Designing a nanobody against Immunity protein 35

The target is Immunity protein 35, or possibly one domain of it: MPDRRSGRHTGRAWDAPRETDTRRAQVWALAQVLKAHGYGVEVAESEPLLVVAVSSGSPVQVRCDYRQDCGGEPWFFLTGGGPLAAADGDHLQDAVVAVKGALARRG

The starting nanobody, numbered sequentially rather than by an antibody scheme: QLQLVESGGGLVQAGGSLRLSCTASGSSLLMGWFRQGPGKEREFVAYIFVSSGSTYYADSVKGRFTISRDNAKNTLYLQMNSLKSEDTAVYYCAALPGGLYDSEFVWGKGTRVTVSS

In silico complex, binder last:
Amino acid sequence: MPDRRSGRHTGRAWDAPRETDTRRAQVWALAQVLKAHGYGVEVAESEPLLVVAVSSGSPVQVRCDYRQDCGGEPWFFLTGGGPLAAADGDHLQDAVVAVKGALARRG
Amino acid sequence: QLQLVESGGGLVQAGGSLRLSCTASGSSLLMGWFRQGPGKEREFVAYIFVSSGSTYYADSVKGRFTISRDNAKNTLYLQMNSLKSEDTAVYYCAALPGGLYDSEFVWGKGTRVTVSS
């Protein structure tokens, strides 16, 4: 990314994490760790959402949102399900473990 | 809103080939093919991630089927080679639109493939 913050970009690689979308930044970080573990992962173009491929059926979708019962802090959730892990750098491995668990439960 | 229309099904002899098409009316994160054989549950065939183009296949079709997509036409393809009688099924196009709270596939109406010996 250009130096922290110099201007608006289009494209979508990583050139425009805006200050208003902490959730997308966290999804991107999780996506990179999941890819490093060998998963097929795609991040939505504009939403704080990623999809993990599952060869046995329905893919796993993970979103990032603010969690009111945790002080409004960002968390990862299964789309259509419950919370997985806190969305911060100190908890990315916990998030990976939770995603692995969700994948194992999917047929 | 998103609509999927399949075409290309038909009758083909074992060992033959067939190409299915699916035209989508809108955008999605992931598209794929499922199939339902007589008396069987619907099963996964192949996925393609729309942005990256990465593909994933069920073991039963690896090496024989190829999923691909023409982004300009918003059209998904399934090239089916070395067809077997076990491939006889209604083939469904499916897509994930990518909403934050909706994880449901959108489904086409299906196209029938019959593989005869």
């Amino acid at each position: 990314m250009p130096d922290r913050r110099s201007g608006r970009h289009t494209g979508r690689a990583w050139d425009a994490p805006r200050e208003t979308d902490t959730r997308r930044a966290q999804v991107w970080a999780l996506a990179q760790v999941l890819k490093a573990h060998g998963y097929g992962v795609e991040v939505a173009e504009s939403e704080p959402l990623l999809v993990v491929a599952v060869s046995s059926g329905s893919p796993v979708q993970v979103r990032c949102d603010y969690r009111q019962d945790c002080g409004g802090e960002p968390w990862f959730f299964l789309t259509g399900g419950g919370p997985l892990a806190a969305a911060d750098g100190d908890h990315l491995q916990d998030a990976v473990v939770a995603v692995k668990g969700a994948l194992a439960r999917r047929g | 809103q998103l609509q999927l229309v399949e075409s290309g099904g038909g009758l083909v002899q074992a060992g033959g080939s067939l190409r299915l098409s699916c035209t989508a009316s809108g955008s999605s994160l992931l598209m794929g093919w499922f199939r339902q054989g007589p008396g069987k549950e619907r099963e996964f065939v192949a996925y393609i991630f729309v942005s990256s183009g990465s593909t994933y296949y069920a073991d039963s079709v690896k090496g024989r089927f190829t999923i691909s997509r023409d982004n300009a036409k918003n059209t998904l393809y399934l090239q089916m080679n070395s067809l077997k009688s076990e491939d006889t099924a209604v083939y469904y196009c499916a897509a994930l639109p990518g909403g934050l709270y909706d994880s449901e596939f959108v489904w086409g109406k299906g196209t029938r493939v019959t593989v005869s010996s």

All structures and binding outcomes here come from computed models of the complex, not from measurements.

The binder's Phe49 lies against the target's Gly40, Val41, Glu42, Val51 and Ala53. Is the Phe49Ala mutant predicted to bind better than, worse than, or the same as the starting sequence? Far worse. No reliable binding arrangement emerges, probably because a lone methyl group cannot cover this largely nonpolar patch. The starting design remains the parent sequence, meaning the best design so far, from which each mutant is made.

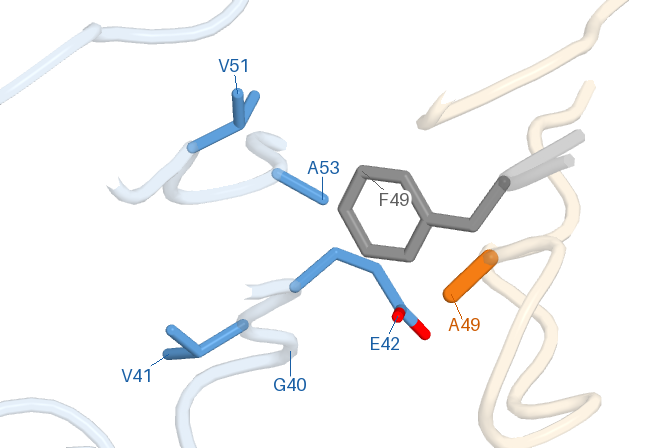
Phe49Ala is shown with the old side chain in gray, the new one in orange, and the target's Gly40, Val41, Glu42, Val51 and Ala53 in blue. Only one of the repeated predictions is pictured each time, with dashes for its possible hydrogen bonds; only those that persist from model to model count as bonds in the text.

The binder's Val50 only grazes the target's Glu42. Is it true that Val50Leu would leave predicted binding unaffected? Yes, essentially. The leucine makes no lasting contact, and the binder's Leu100 loses touch with the target's Glu47. Position 50 seems to contribute little directly, and the parent sequence keeps its valine.

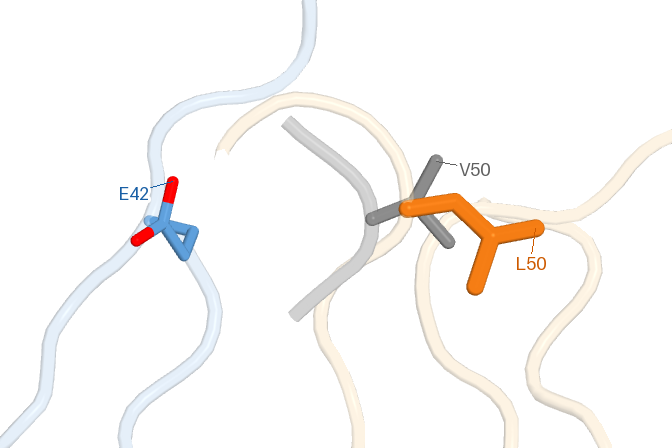
Val50Leu is shown with the target's Glu42.

The binder's Ser51 makes a backbone hydrogen bond to the target's Glu42. Is predicted binding preserved, improved, or reduced following Ser51Glu? Sharply reduced. The nanobody can no longer be placed with confidence, plausibly because a longer, negatively charged side chain is repelled by that glutamate. Serine stays.

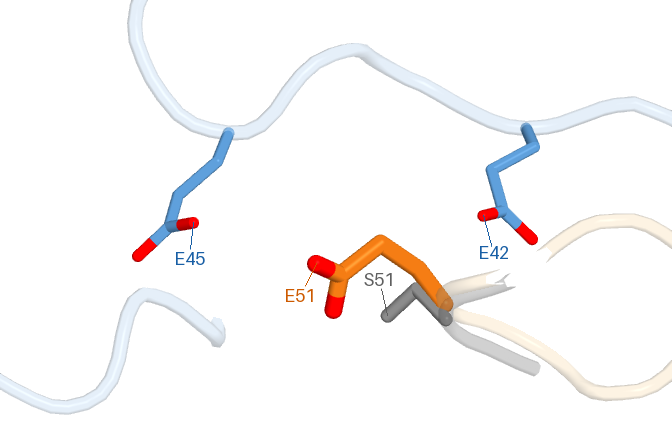
Ser51Glu is laid onto the parent's pose, with the target's Glu42 and Glu45.

The binder's Ser52 hydrogen-bonds to the target's Glu42 through both backbone and side chain, while its Ser103 rests on the target's Thr79. Would you expect Ser52Tyr/Ser103His to destabilise the complex? Yes, the predicted loss is large. No convincing complex forms in the model. Either ring might crowd a site that held a small serine, but their effects cannot be separated, and neither is kept.

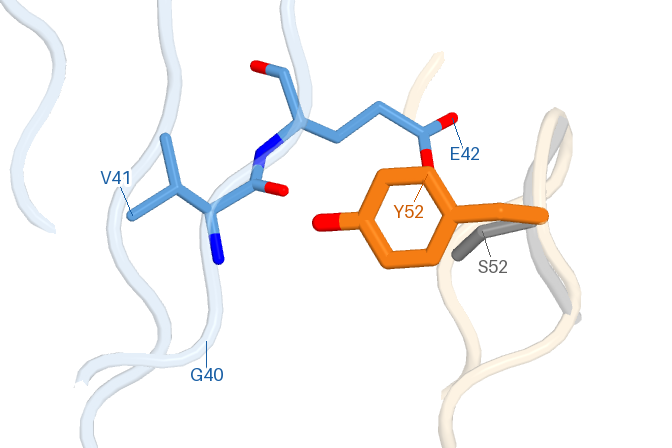
Ser52Tyr is laid onto the parent's pose, with the target's Gly40, Val41 and Glu42.

Return to the binder's Phe49, which covers the target's Gly40 to Glu42, Val51 and Ala53. Does Phe49Leu compromise binding relative to the parent sequence? No, it is a predicted improvement. Leucine keeps all those contacts except Val51. Elsewhere, the binder's Leu29 and Leu30 gain contacts with the target's Glu42 and Pro59, respectively, and its Tyr47 gains a hydrogen bond to the backbone of the target's Val54. The binder's Ser52, however, loses both bonds to Glu42. Leucine may supply the nonpolar bulk that alanine lacks while letting its neighbours settle more closely than phenylalanine does. This mutant becomes the parent sequence.

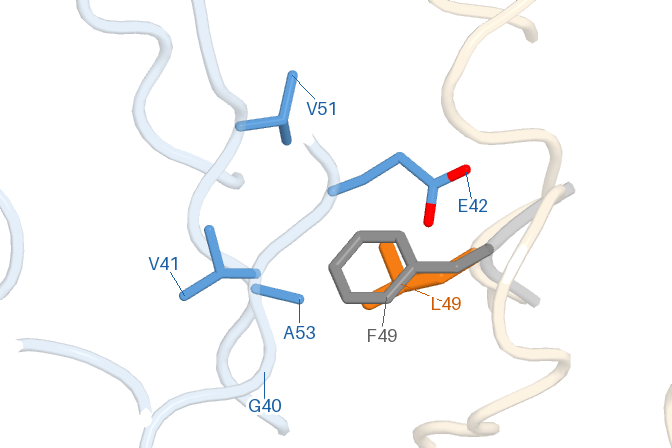
Phe49Leu is shown with the target's Gly40, Val41, Glu42, Val51 and Ala53.

The binder's Tyr101 leans on the target's Arg63 and hydrogen-bonds to Asp65, while the binder's Asp102 brushes the target's Gln61 and Thr79. Does Tyr101Phe/Asp102Gly outperform the parent sequence in predicted binding? No, it falls far short. The model finds no dependable placement. Phenylalanine lacks the hydroxyl for the bond to Asp65, and glycine may loosen the loop. Either could be responsible, and both are set aside.

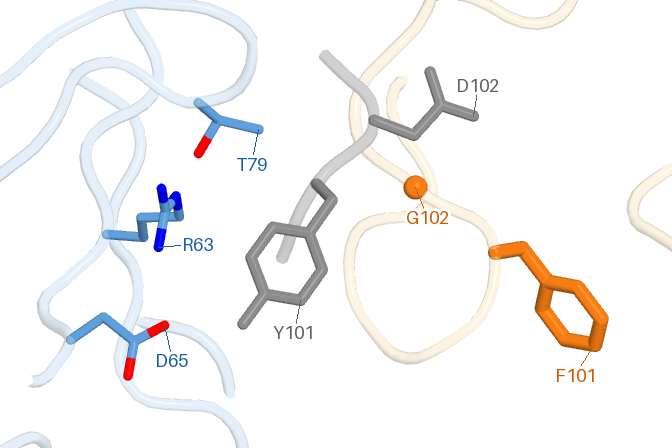
Tyr101Phe/Asp102Gly is laid onto the parent's pose, with the target's Arg63, Asp65 and Thr79.

The binder's Ser52 now makes only a glancing contact with the target's Glu42. Is Ser52Ala predicted to bind better than, worse than, or the same as the parent sequence? Better. Position 52 regains a backbone hydrogen bond to Glu42. That bond needs no hydroxyl, and a small alanine may favor the backbone shape that presents it. Ser52Ala joins Phe49Leu in the parent sequence.

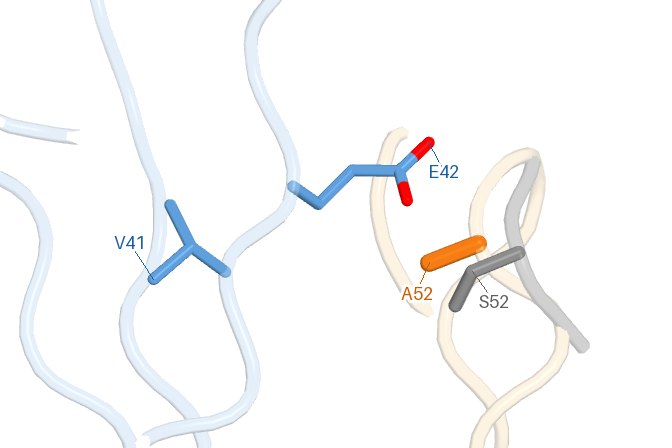
Ser52Ala is shown with the target's Val41 and Glu42.

The binder's Tyr47 sits against the target's Ala53, Gly57 and Pro59 and hydrogen-bonds to the backbone of Val54. Is it true that Tyr47Arg would leave binding unaffected? No, predicted binding drops steeply. The modelled complex becomes uncertain. Arginine can donate hydrogen bonds, but its flexible, charged chain probably fits this uncharged loop less well than a flat ring does. Tyrosine stays.

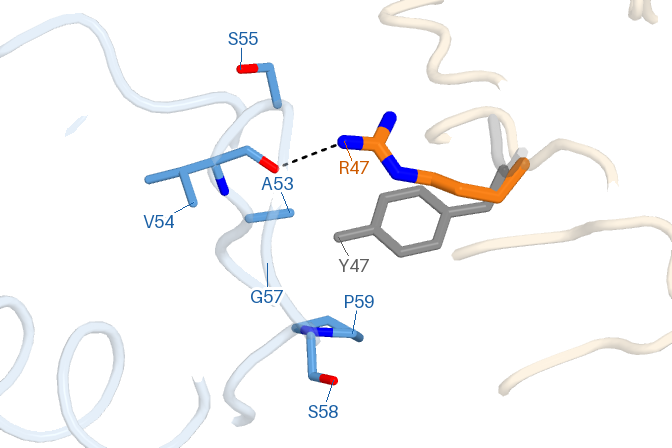
Tyr47Arg is shown with the target's Ala53, Val54, Gly57 and Pro59.

The binder's Tyr56 covers the target's Ala53, Val54 and Ser55, while its Gly99 skims the target's Leu49, Gln61 and Thr79. Is predicted binding preserved, improved, or reduced following Tyr56Val/Gly99Pro? Greatly reduced. No clear binding mode remains. Valine may be too short to span the target loop, and proline may forbid a backbone shape that glycine allows, but neither effect is isolated. The parent sequence is unchanged.

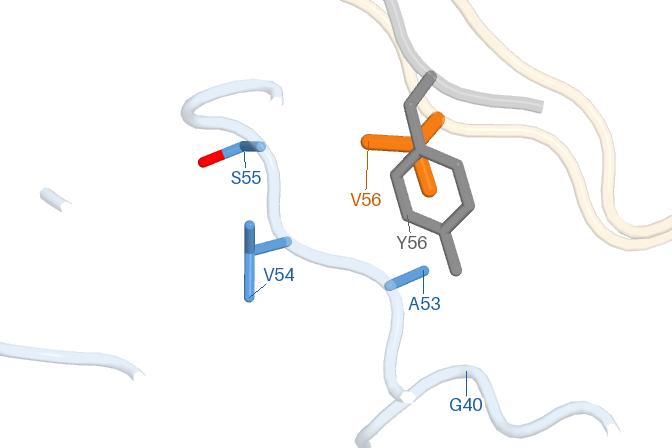
Tyr56Val is shown with the target's Gly40, Ala53, Val54 and Ser55.

While the binder's Tyr47 holds the target loop from Ala53 to Pro59, its Ser51 now bonds to the target's Glu42 through both backbone and side chain. Would you expect Tyr47Arg/Ser51Asp to destabilise the complex? Yes, severely, according to the prediction. The nanobody has no reliable position, and the pair is dropped. Since Tyr47Arg is very damaging alone, this says little about the aspartate, although it too would put a negative charge beside Glu42.

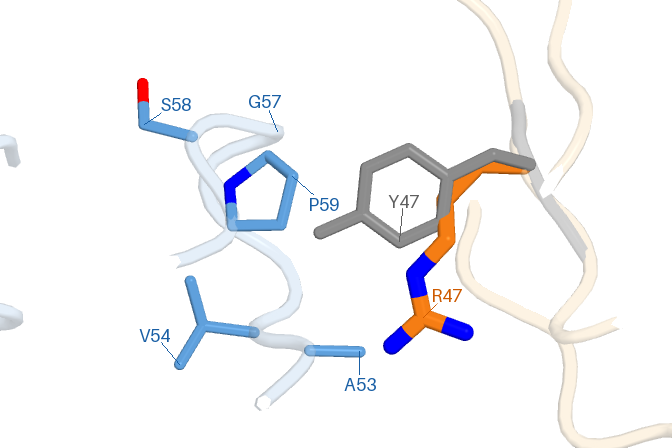
Tyr47Arg is laid onto the parent's pose, with the target's Ala53, Val54, Gly57 and Pro59.

The binder's Leu29 nestles against the target's Glu42, Ala44 and Val51. Does Leu29Tyr compromise predicted binding relative to the parent sequence? Yes, badly. The model cannot dock the mutant convincingly. A longer, rigid ring with a polar tip may not fit where leucine meets the target's alanine and valine, and leucine is retained.

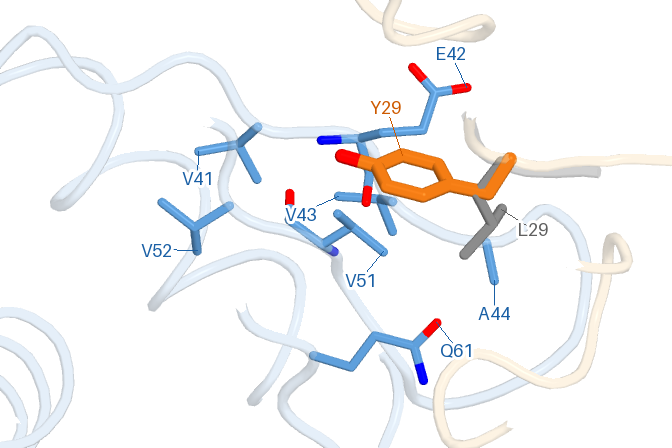
Leu29Tyr is laid onto the parent's pose, with the target's Glu42, Ala44 and Val51.

Consider again the binder's Tyr47, with its contacts to the target's Ala53, Gly57 and Pro59 and its bond to the Val54 backbone. Is it fair to say that Tyr47Leu outperforms the parent sequence? No, it is predicted to bind far less well. Again no trustworthy arrangement appears. With both a hydrogen-bond donor and a nonpolar chain falling short, the site seems to want tyrosine's combination of ring and hydroxyl. The parent sequence stands.

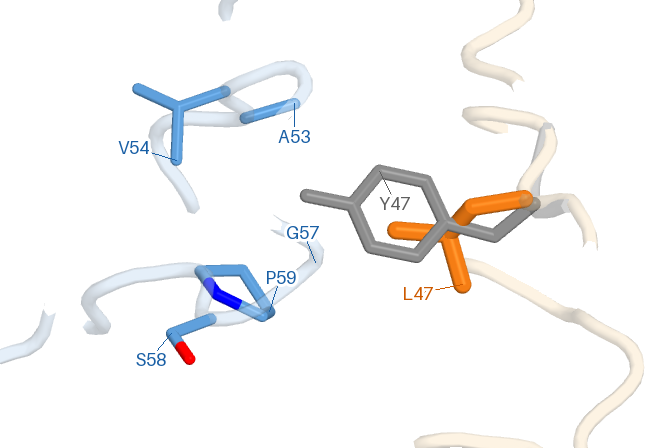
Tyr47Leu is laid onto the parent's pose, with the target's Ala53, Val54, Gly57 and Pro59.

The binder's Leu100 touches the target's Glu47, Pro48 and Leu49 and makes a backbone hydrogen bond to Thr79. Is Leu100Gln better than, worse than, or the same as the parent sequence in predicted binding? Worse. Glutamine still reaches Glu47 but loses the target's Pro48 and Leu49, and its backbone bonds to the target's Arg63 instead of Thr79. A polar amide is probably a poorer partner for those nonpolar side chains. Leucine stays.

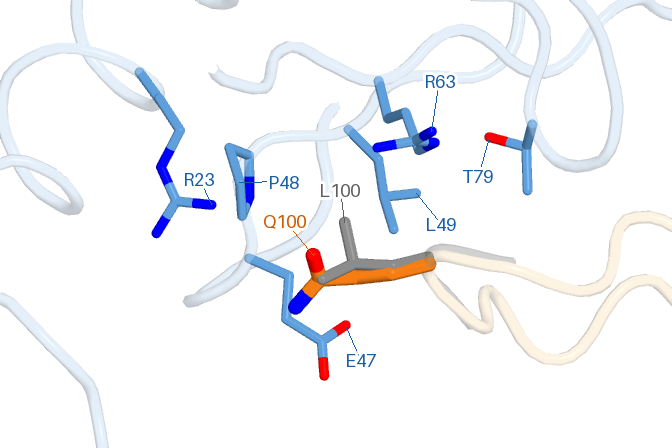
Leu100Gln is shown with the target's Glu47, Pro48, Leu49, Arg63 and Thr79.

The binder's Ser54 has no consistent partner, whereas its Ser103 meets the target's Gln61 and Thr79 and hydrogen-bonds to the Thr79 backbone. Is it true that Ser54Asn/Ser103Pro would leave binding unaffected? No, predicted binding rises. The new Asn54 merely brushes the target's Gly40. Pro103 lies against the target's Thr79 and Gly80 and makes a backbone hydrogen bond to Gln61. The binder's Leu96 also gains contact with Gln61, while its Leu100 loses the bond to Thr79. Proline may stiffen the loop in a useful shape, but neither substitution is tested alone, so the gain belongs to the pair. Both enter the parent sequence.

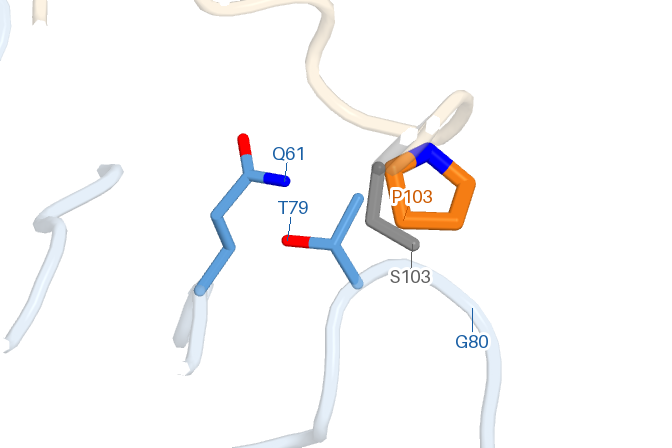
Ser103Pro is shown with the target's Gln61, Thr79 and Gly80.

The binder's Tyr56 still spans the target's Ala53, Val54 and Ser55. Is predicted binding preserved, improved, or reduced following Tyr56Asp? Much reduced. Aspartate reaches only Ser55, and the binder's Tyr47 and Phe105 both lose contact with the target's Pro59. A short, charged side chain apparently cannot replace the ring's broad surface, which may also help seat the neighbouring contacts. The substitution is not kept.

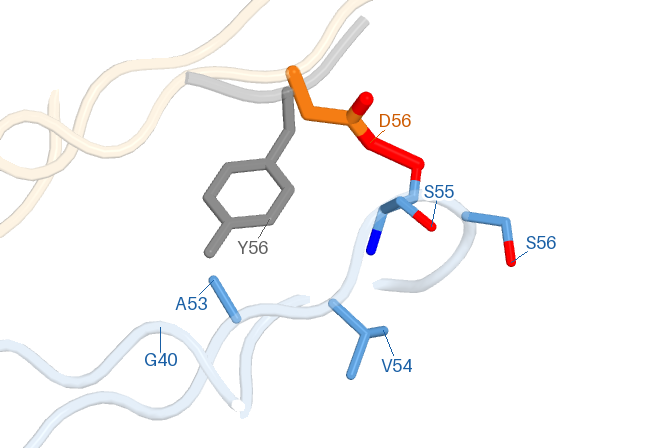
Tyr56Asp is shown with the target's Ala53, Val54, Ser55 and Ser56.

The binder's Leu49 rests on the target's Gly40 to Glu42 and Ala53, and its Phe105 on the target's Pro59. Would you expect Leu49Val/Phe105Tyr to destabilise the complex? Yes, the prediction is far worse. No well-defined complex results. Valine may have too little reach, as alanine seems to, or the added hydroxyl may be unwelcome beside Pro59. The cause is unresolved, and both are discarded.

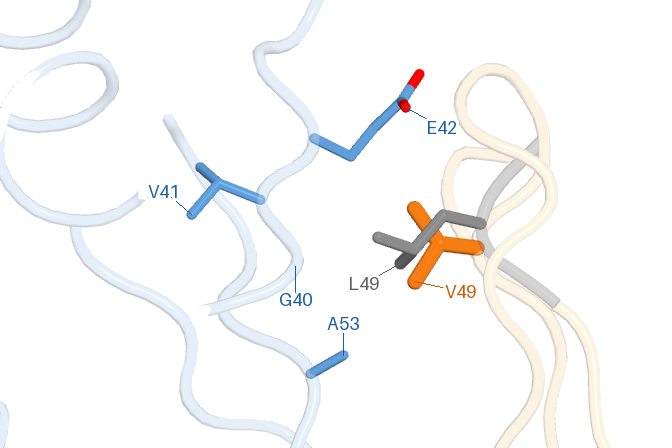
The binder's Leu49Val is shown with the target's Gly40, Val41, Glu42 and Ala53.

The binder's Tyr56 lies along the target's Ala53 to Ser55, and its Leu100 now touches the target's Glu47, Pro48 and Arg63. Does Tyr56Gly/Leu100Lys compromise predicted binding relative to the parent sequence? Yes, heavily. The nanobody's placement becomes unreliable. Glycine removes the ring altogether, and lysine, though it might pair with Glu47, brings positive charge near Arg63. Either may contribute, and neither is carried forward.

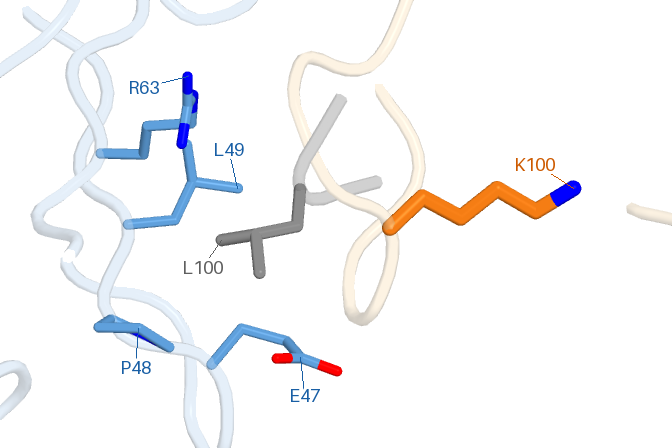
Leu100Lys is laid onto the parent's pose, with the target's Glu47, Pro48, Leu49 and Arg63.

The best design overall carries Phe49Leu/Ser52Ala/Ser54Asn/Ser103Pro. Its interface is modelled with confidence, and it is predicted to bind far better than the starting nanobody.

Its sequence is: QLQLVESGGGLVQAGGSLRLSCTASGSSLLMGWFRQGPGKEREFVAYILVSAGNTYYADSVKGRFTISRDNAKNTLYLQMNSLKSEDTAVYYCAALPGGLYDPEFVWGKGTRVTVSS

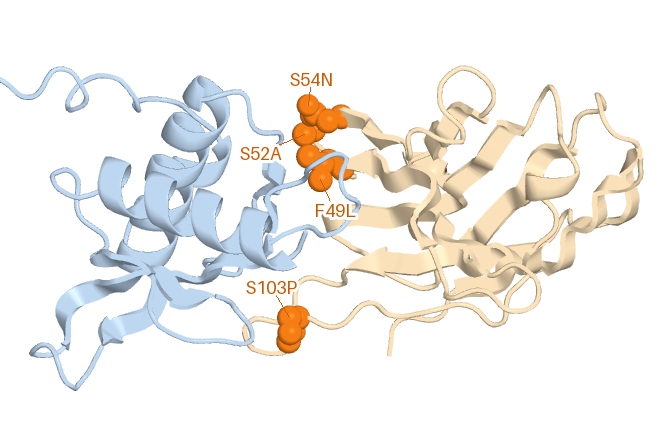
The whole final complex is shown with the target in pale blue, the binder in pale orange, and the side chains that differ from the start as orange spheres.

What, then, does this target want from a binder? Over the target's Gly40 to Ala44, Val51 and Ala53, the predictions favor medium-sized nonpolar side chains, with leucine at binder positions 29 and 49. Beside the target's Glu42 they favor small, uncharged residues, the binder's Ser51 and Ala52, both making backbone hydrogen bonds. Along the target loop from Ala53 to Pro59 they favor tyrosines at binder positions 47 and 56, with further contacts from the binder's Leu30, Phe44, Leu96 and Phe105.

In the binder's long loop, they favor a nonpolar Leu100 against the target's Pro48. The binder's Tyr101, bonded to the target's Asp65, and its Pro103, against the target's Thr79 and Gly80, also appear suitable, though both are judged only from paired substitutions. The predictions argue against acidic residues at binder positions 51 and 56, against replacing Tyr47, and against too little bulk at 49, a tyrosine ring at 29 or a polar side chain at 100.